# Mutating a nanobody against a DUF6894 protein

The target was a DUF6894 domain-containing protein from Hyphomicrobiales, or possibly one domain of it. The site spanned a helical face and the neighboring strands and loops, mixing hydrophobic side chains with charged, mostly acidic ones.

Target sequence: MPRFHFNVHDGYSKSDHEGTELPDWKAARTEAIRLAGMLILDEAERIAREPDWHMDVADERGLILFRLDLTIVEAPVTQGWR

Starting nanobody: QLQLVESGGGLVQAGGSMRLSCAASGTGRIFNMGWHRQAPGKQRELVARIMGGSTYYDDSVKGRFTISRDNTKNTVYLQMNSLKVEDTAVYYCAAKVVSRGDGISLEDYWGQGTQVTVSS

Modelled complex:
Amino acid sequence: MPRFHFNVHDGYSKSDHEGTELPDWKAARTEAIRLAGMLILDEAERIAREPDWHMDVADERGLILFRLDLTIVEAPVTQGWR
Amino acid sequence: QLQLVESGGGLVQAGGSMRLSCAASGTGRIFNMGWHRQAPGKQRELVARIMGGSTYYDDSVKGRFTISRDNTKNTVYLQMNSLKVEDTAVYYCAAKVVSRGDGISLEDYWGQGTQVTVSS
């Protein structure tokens, strides 16, 4: 069963050293979405502060198969609010 | 820290059934749980994994083993039916936990293992 690494970039770049065995890349994509949802629920403030929040999903060779990005785009009217 | 407590292993005749249990206790948000096994002289291998609403099985156990979760607890079960001598191994419960320290990390926790012996 192939192994996938779920690397979260939330202002820190920590590697998923062990990875997770899953049947294929489609299963890995589904589970990356589940992990992202869990993190949105639990870590909303950290995500709000990180302008380049993303998750890379890589195979055992280190090839990034896909990337999940979560971006908050602020309207120009909010610029300068203090 | 997360602690995993396994139960249910033992001796069973080929064709028989056995149910393993793994209760997780402690702190941390569990992303997934699963069962691995290690037969004598072999490497530890995945048997079954449960992640959210999805289950995954090694081909060697599909249709014979069922992983399930108690909806109200961090407890998983492995129902093993139609057991074969080749299923003889130490079975380990595993959990992957989301740690909330400096940055997000995924950490693995393992039980002590329970012996399953299938006699012919």

Numbering is sequential along each chain and follows no antibody scheme. All mutations were in the nanobody, whose binding loops are CDR1, CDR2 and CDR3. The structures and their effects on binding were all computed, and none was tested in the lab.

## Design 1: p.Gly103Phe and p.Leu106Lys

In CDR3, p.Gly103Phe and p.Leu106Lys were predicted to be severely damaging, leaving the starting nanobody as the running best. Gly103 had skimmed a target loop, while Leu106 had rested against target Asp16 and Leu35. The variant could not be placed reliably, so crowding by phenylalanine and a charge beside hydrophobic Leu35 were only possible explanations.

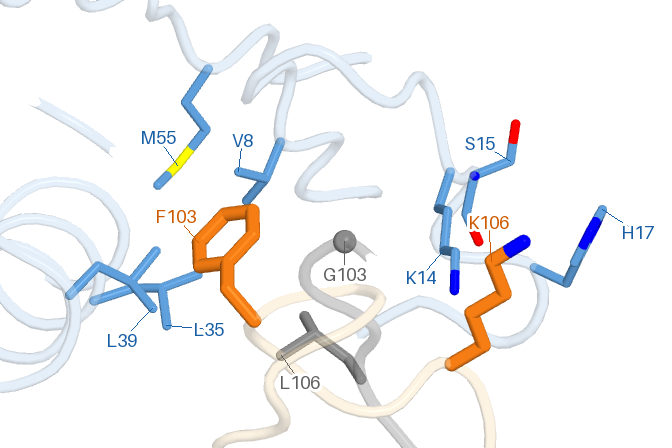
p.Gly103Phe and p.Leu106Lys laid onto the earlier pose, with old side chains gray, new ones orange and target residues, including Lys14, Leu35 and Leu39, blue. Only one of the repeated predictions is pictured each time, with dashes for its possible hydrogen bonds; the description keeps to bonds found in a majority of the models.

## Design 2: p.Val98Ile and p.Asp108Asn

The CDR3 pair p.Val98Ile and p.Asp108Asn came out ahead in the prediction and became the running best. Val98 had touched target Met38, and the larger isoleucine also reached Leu35. Asp108 had held a negative charge near target Glu18, whereas neutral asparagine hydrogen-bonded to it. Fuller packing, relief from repulsion or both could have helped.

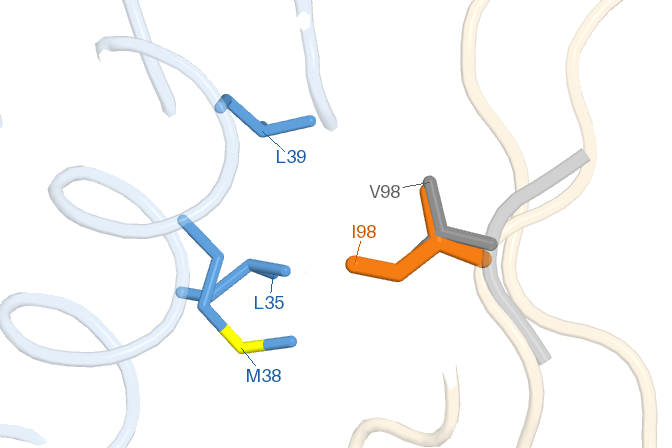
p.Val98Ile beside target Leu35, Met38 and Leu39.

## Design 3: p.Phe31Gln and p.Lys96Tyr

Combining p.Phe31Gln in CDR1 with p.Lys96Tyr in CDR3 was predicted to diminish binding sharply. Phe31 had lain against Glu31, Arg34 and Leu35 on the target helix, and Lys96 had hydrogen-bonded to the backbone of target Gly19. No dependable pose emerged, but losing either the aromatic ring or the flexible, charged lysine could have been costly.

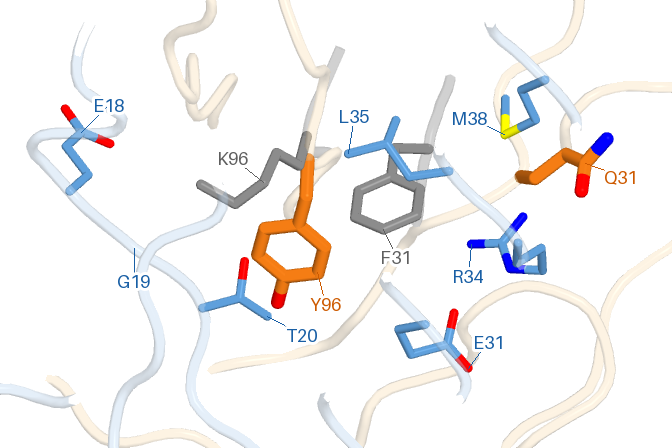
p.Phe31Gln and p.Lys96Tyr laid onto the earlier pose, near target Gly19, Glu31, Arg34 and Leu35.

## Design 4: p.Ile98Pro and p.Asn108Asp

With p.Ile98Pro and p.Asn108Asp, the nanobody was predicted to bind more weakly than the running best. Pro98 kept target Met38 but traded Leu35 for Leu39, and binder Phe31 also picked up Met38. Asp108 gave up the hydrogen bond to target Glu18 and brought like charges together again. That repulsion was a plausible cost, as was proline's constraint on the loop.

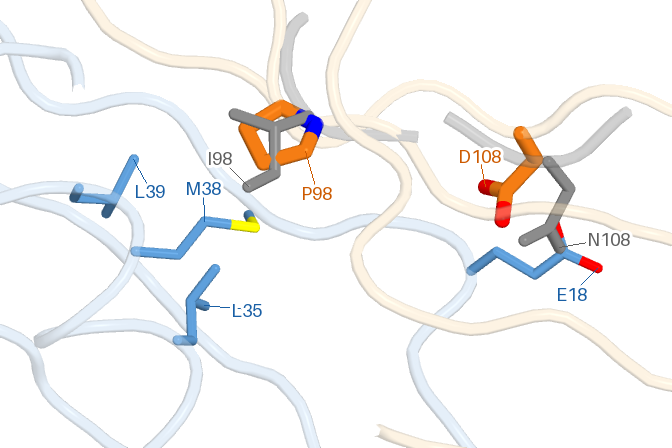
p.Ile98Pro and p.Asn108Asp with target Glu18, Leu35, Met38 and Leu39.

## Design 5: p.Gly52Ala and p.Asp58Gly

The CDR2 mutations p.Gly52Ala and p.Asp58Gly were predicted to be tolerated, with no clear gain, and were not kept. Gly52 had only brushed target Arg34, and Asp58 target Met1. Neither replacement made a lasting contact, suggesting peripheral roles. Binder Ser54 gained hydrogen bonds to target Glu31 and Arg34 without evident net benefit.

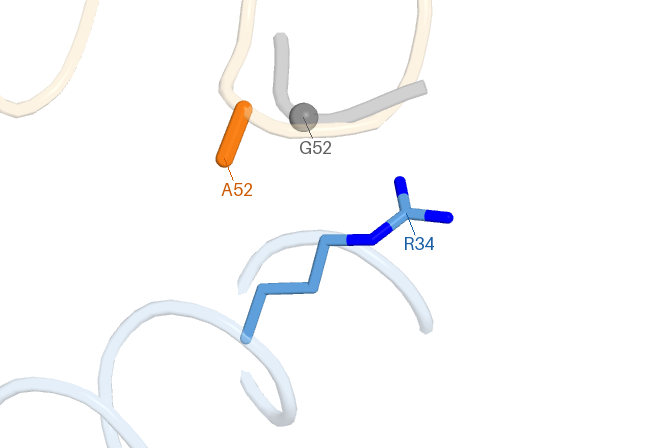
p.Gly52Ala near target Arg34.

## Design 6: p.Ile30Phe and p.Lys96Arg

The design carrying p.Ile30Phe and p.Lys96Arg came out behind in the prediction. Position 30 in CDR1 grazed target Met38 with either side chain. Arg96 kept lysine's bond to the target Gly19 backbone, adding a salt bridge to Asp16 and a hydrogen bond to Thr20. Other CDR3 contacts shifted both ways, with packing lost at target Val8 and Tyr12. The contacts did not clearly explain the decline.

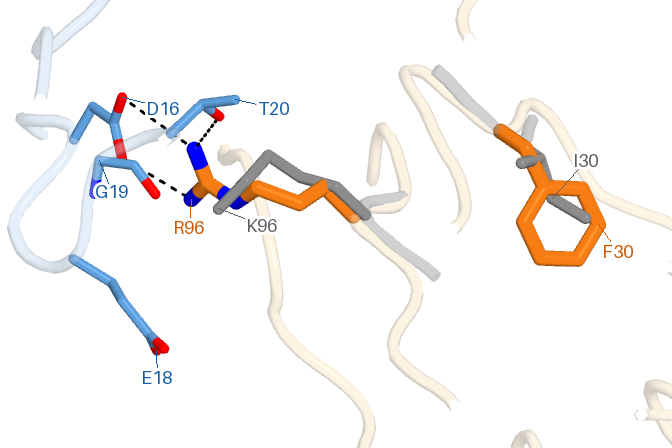
p.Lys96Arg and p.Ile30Phe with target Asp16, Glu18, Gly19 and Thr20.

## Design 7: p.Arg100Tyr and p.Ile104Val

Together, p.Arg100Tyr and p.Ile104Val in CDR3 were predicted to boost binding, and both entered the running best. Arg100 had formed a salt bridge with target Glu43. Tyrosine instead spread across target Leu39, Asp42 and Glu43 and hydrogen-bonded to Asp42, against which binder Arg29 now also packed. A ring with a polar tip seemed well suited to this border between hydrophobic and acidic surface. The smaller Val104 released target Glu43 but retained Val8 and Leu39.

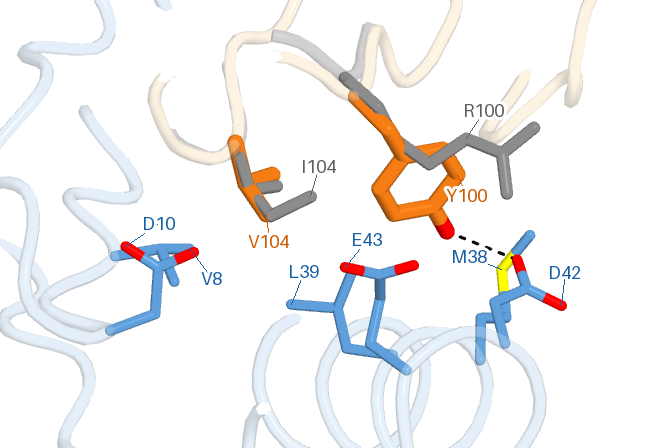
p.Ile104Val and p.Arg100Tyr among target Val8, Leu39, Asp42 and Glu43.

## Design 8: p.Arg29Leu and p.Phe31Arg

In CDR1, p.Arg29Leu and p.Phe31Arg were predicted to be highly damaging. Arg29 had leaned on target Met38 and formed a salt bridge with Asp42, which leucine could not do. Arginine at position 31 put a charge where phenylalanine had covered target Leu35. Either might have mattered, but the pose was too uncertain to reveal new contacts.

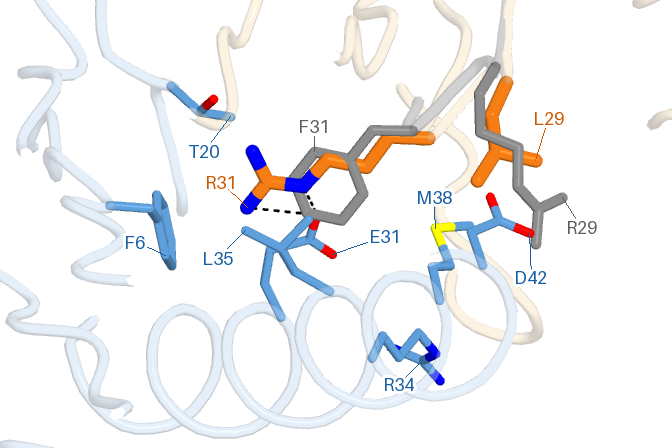
p.Phe31Arg and p.Arg29Leu with target Arg34, Leu35, Met38 and Asp42.

## Design 9: p.Gly28Leu and p.Asn32Tyr

The CDR1 mutations p.Gly28Leu and p.Asn32Tyr were predicted to be advantageous and joined the running best. Asn32 had scarcely reached target Thr20 and Arg34, whereas tyrosine packed against Thr20 and hydrogen-bonded to it. Binder Met51 gained target Leu22 and binder Leu106 gained target Phe6, although the nanobody's framework Leu46 lost target Glu21. Position 28 made no stable contact before or after, so tyrosine was the likelier contributor, though it was not tested alone.

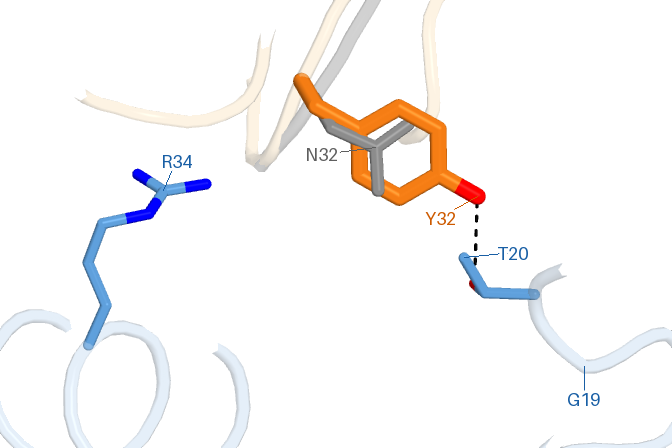
p.Asn32Tyr beside target Gly19, Thr20 and Arg34.

## Design 10: p.Met51Gln and p.Ile98Trp

Pairing p.Met51Gln with p.Ile98Trp put the design far behind in the prediction. Met51 in CDR2 had touched target Thr20, Leu22 and Glu31; glutamine kept only Glu31, adding a hydrogen bond. Trp98 stretched beyond isoleucine's hydrophobic patch to target Asp42 and Glu43. Binder Arg29 gained a salt bridge to Glu43 but lost its packing, and binder Tyr100 lost its bond to Asp42, suggesting that the bulky ring displaced useful neighbors.

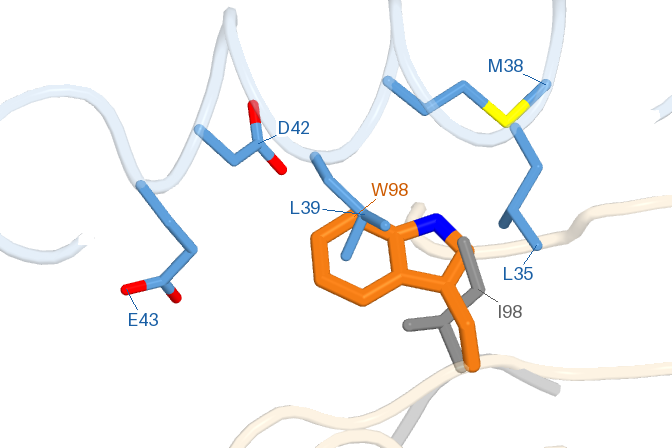
p.Ile98Trp with target Leu35, Met38, Leu39, Asp42 and Glu43.

## Design 11: p.Arg29His and p.Gly101Trp

After p.Arg29His and p.Gly101Trp, the nanobody was predicted to bind much more weakly. His29 offered a hydrogen bond to target Asp42 in place of arginine's salt bridge and packing. Gly101 in CDR3 had just reached target Arg46, while Trp101 made a backbone hydrogen bond with target Lys14. The lost charge pair, a reshaped loop or both may have been responsible.

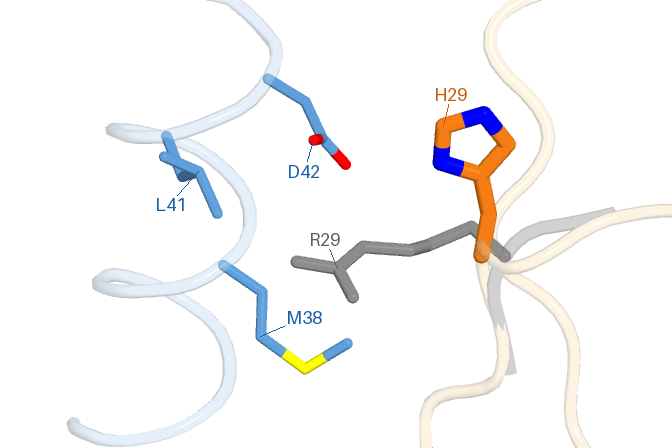
p.Arg29His near target Met38, Leu41 and Asp42.

## Design 12: p.Phe31His and p.Tyr32Phe

The adjacent mutations p.Phe31His and p.Tyr32Phe were predicted to diminish binding. His31 touched target Leu35 and Met38 but lacked phenylalanine's packing and backbone hydrogen bond with Arg34. Phe32 still met target Thr20, without the hydroxyl needed to bond to it. New hydrogen bonds elsewhere, to target Arg34 and Lys14, apparently did not compensate.

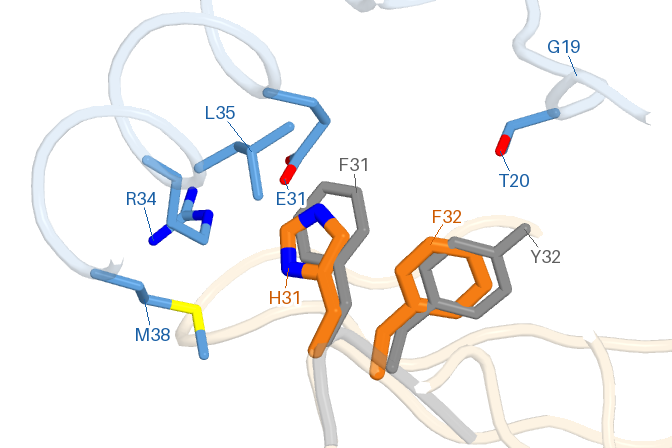
p.Phe31His and p.Tyr32Phe with target Thr20, Arg34, Leu35 and Met38.

## Design 13: p.Phe31Ile and p.Tyr100Asn

Introducing p.Phe31Ile and p.Tyr100Asn was predicted to be very damaging. Like histidine, Ile31 touched target Leu35 and Met38 and let go of Arg34. The short Asn100 only grazed target Glu43, giving up tyrosine's broad packing and its bond to Asp42. CDR2 lost some packing too. Removing both rings probably left the target helix poorly covered.

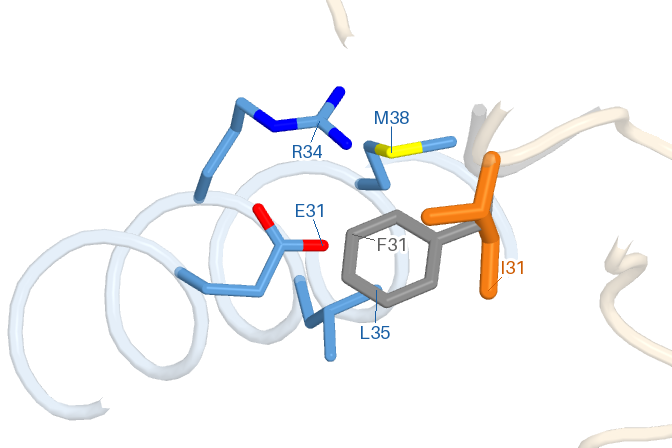
p.Phe31Ile beside target Glu31, Arg34, Leu35 and Met38.

## Design 14: p.Gly103Ala and p.Leu106Phe

The combination of p.Gly103Ala and p.Leu106Phe came out behind in the prediction. Ala103 pressed against target Tyr12, Ser13 and Lys14, a loop glycine had only skimmed. Phe106 kept leucine's target partners, Phe6, Asp16 and Leu35. Among shifts elsewhere, binder Asp102 exchanged its backbone hydrogen bond with target Lys14 for one with Arg46. Added bulk may have nudged CDR3, but the contacts gave no firm answer.

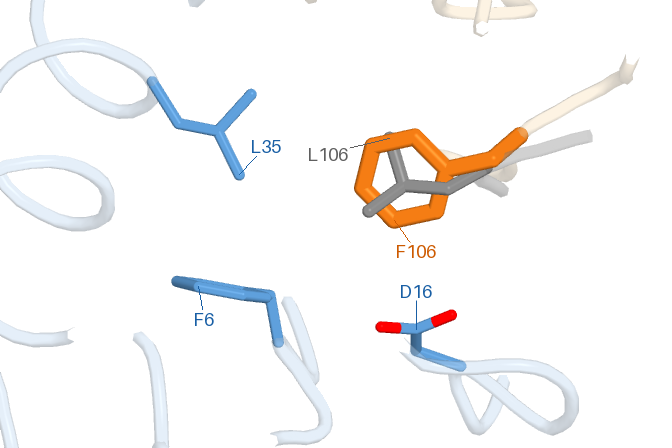
p.Leu106Phe among target Phe6, Asp16 and Leu35.

## Design 15: p.Ile98Val and p.Val104Ile

Restoring starting residues through p.Ile98Val and p.Val104Ile was predicted to diminish binding. Val98 only brushed target Leu35, Met38 and Leu39, where isoleucine had packed. Ile104 met target Val8 and Leu39 just as valine had. The visible loss was at position 98, although an unchanged set of partners could have hidden a poorer fit at 104.

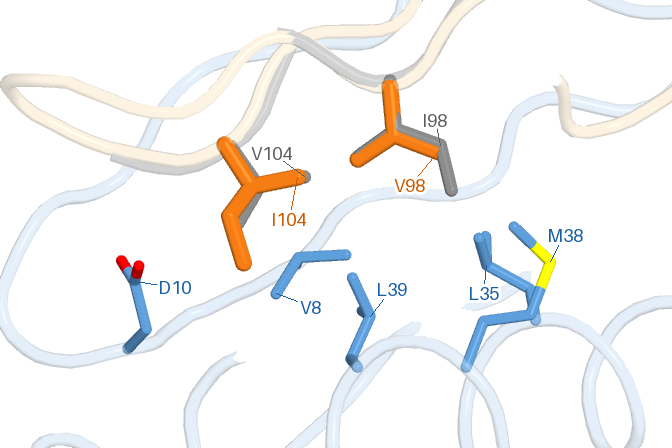
p.Val104Ile and p.Ile98Val with target Val8, Leu35, Met38 and Leu39.

## Design 16: p.Ile98Leu and p.Tyr100Arg

A nanobody with p.Ile98Leu and p.Tyr100Arg was predicted to bind far more weakly. Leu98 held target Leu35 and Met38, and Arg100 formed salt bridges with target Asp42 and Glu43, but both positions lost Leu39. Elsewhere, CDR3 lost packing against target Val8 and Phe6. Even near acidic residues, charge pairing seemed a poor substitute for hydrophobic fit.

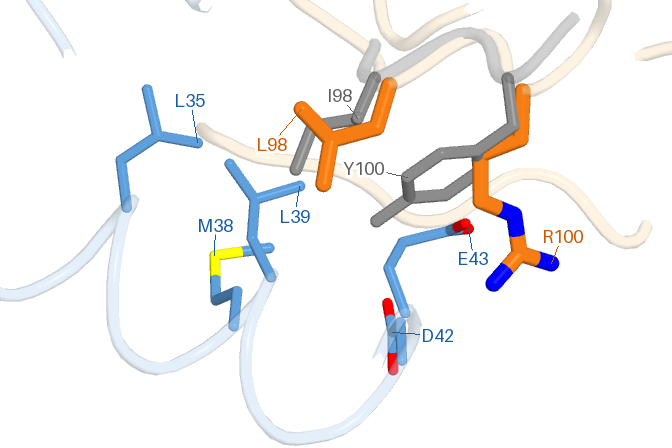
p.Tyr100Arg and p.Ile98Leu along target Leu35, Met38, Leu39, Asp42 and Glu43.

## Design 17: p.Lys96Gln and p.Val104Ile

With p.Lys96Gln and p.Val104Ile, the design came out far behind in the prediction. Lys96 had formed a salt bridge with target Glu18 and bonded to the Gly19 backbone. Neutral glutamine bonded to target Thr20 instead, while binder Tyr32 lost its own bond there and binder Leu106 lost target Phe6 and Asp16. Ile104 kept valine's partners, so the disruption pointed toward position 96 without isolating it.

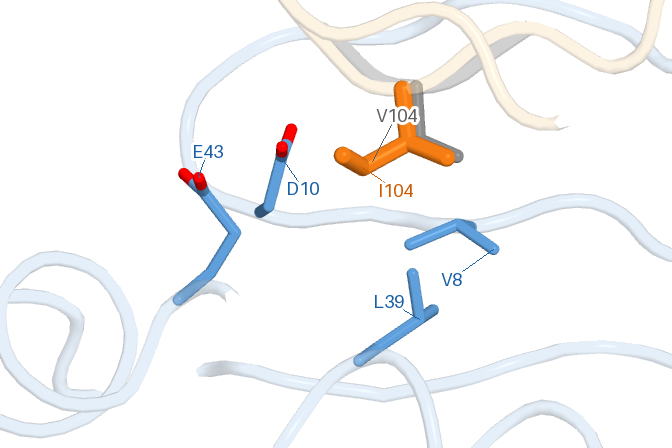
p.Val104Ile near target Val8, Asp10, Leu39 and Glu43.

## Design 18: p.Ile98Val and p.Ser99Ile

The CDR3 neighbors p.Ile98Val and p.Ser99Ile were predicted to be tolerated, about level with the running best, which stayed in place. Val98 again made only glancing contact with target Leu35, Met38 and Leu39, and neither residue at 99 engaged the target steadily. Unless Ile99 compensated indirectly, valine at 98 cost little, hinting that p.Val104Ile drove the decline in design 15.

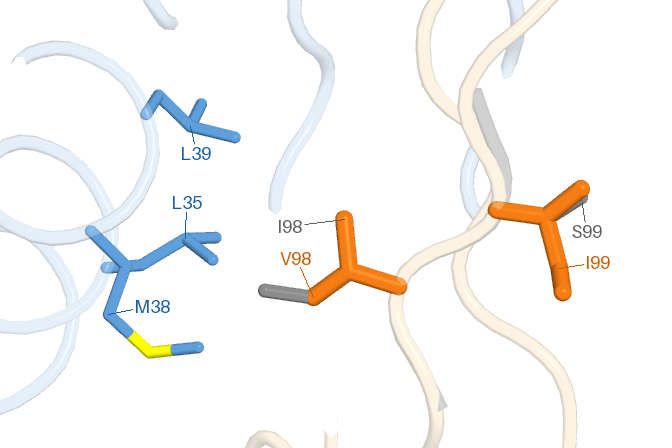
p.Ile98Val and p.Ser99Ile with target Leu35, Met38 and Leu39.

## Design 19: p.Gly52Tyr and p.Tyr100His

The mutations p.Gly52Tyr and p.Tyr100His were jointly predicted to be damaging. Tyr52, like glycine, hardly engaged target Arg34. His100 packed and hydrogen-bonded with target Asp42 and Glu43 but did not reach Leu39 as tyrosine had. Binder Phe31 also lost its hold on target Arg34, and either loss might have outweighed the new polar contacts.

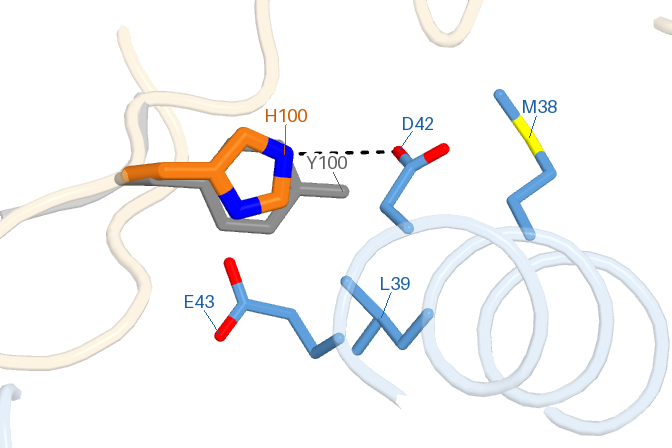
p.Tyr100His beside target Met38, Leu39, Asp42 and Glu43.

## The overall best

Design 9 was the overall best, with a confidently modeled interface, and was predicted to bind much more tightly than the starting nanobody. It carried p.Gly28Leu, p.Asn32Tyr, p.Val98Ile, p.Arg100Tyr, p.Ile104Val and p.Asp108Asn.

Final sequence: QLQLVESGGGLVQAGGSMRLSCAASGTLRIFYMGWHRQAPGKQRELVARIMGGSTYYDDSVKGRFTISRDNTKNTVYLQMNSLKVEDTAVYYCAAKVISYGDGVSLENYWGQGTQVTVSS

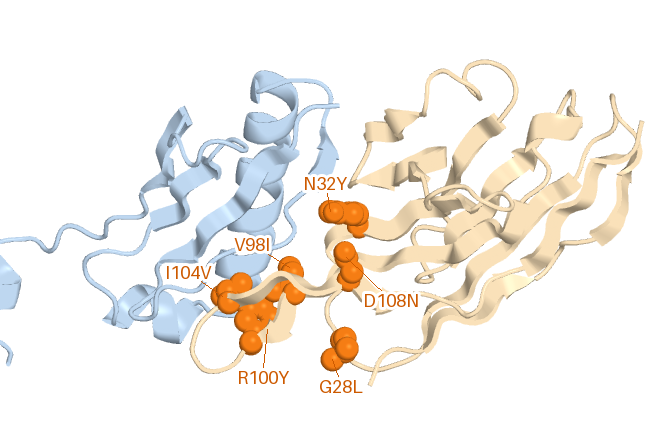
The whole final complex, with the target pale blue, the nanobody pale orange and side chains that differ from the start as orange spheres.

## What this target wants from a binder

The predictions favored moderately sized hydrophobic side chains in CDR3: Ile98 against target Leu35, Met38 and Leu39, Val104 against target Val8 and Leu39, and Leu106 against target Phe6 and Leu35. Valine at 98 could also be tolerated. Aromatic rings were favored where packing and hydrogen bonding went together, with binder Phe31 on target Arg34 and Leu35, Tyr32 on target Thr20, and Tyr100 across target Leu39, Asp42 and Glu43. In CDR2, Met51 and the unmutated Tyr56 covered the area around target Leu22.

Charge was favored in particular places: binder Arg29 opposite target Asp42, and binder Lys96, along with neutral Asn108, opposite target Glu18.

Because mutations came in pairs, preferences at single positions remained inferences. With that caution, the predictions argued against replacing Arg29, Phe31, Lys96 or Tyr100, returning an acid to 108, putting proline, leucine or tryptophan at 98, and adding bulk at 101, 103, 104 or 106. Designs that gained polar contacts while disturbing established packing often came out behind.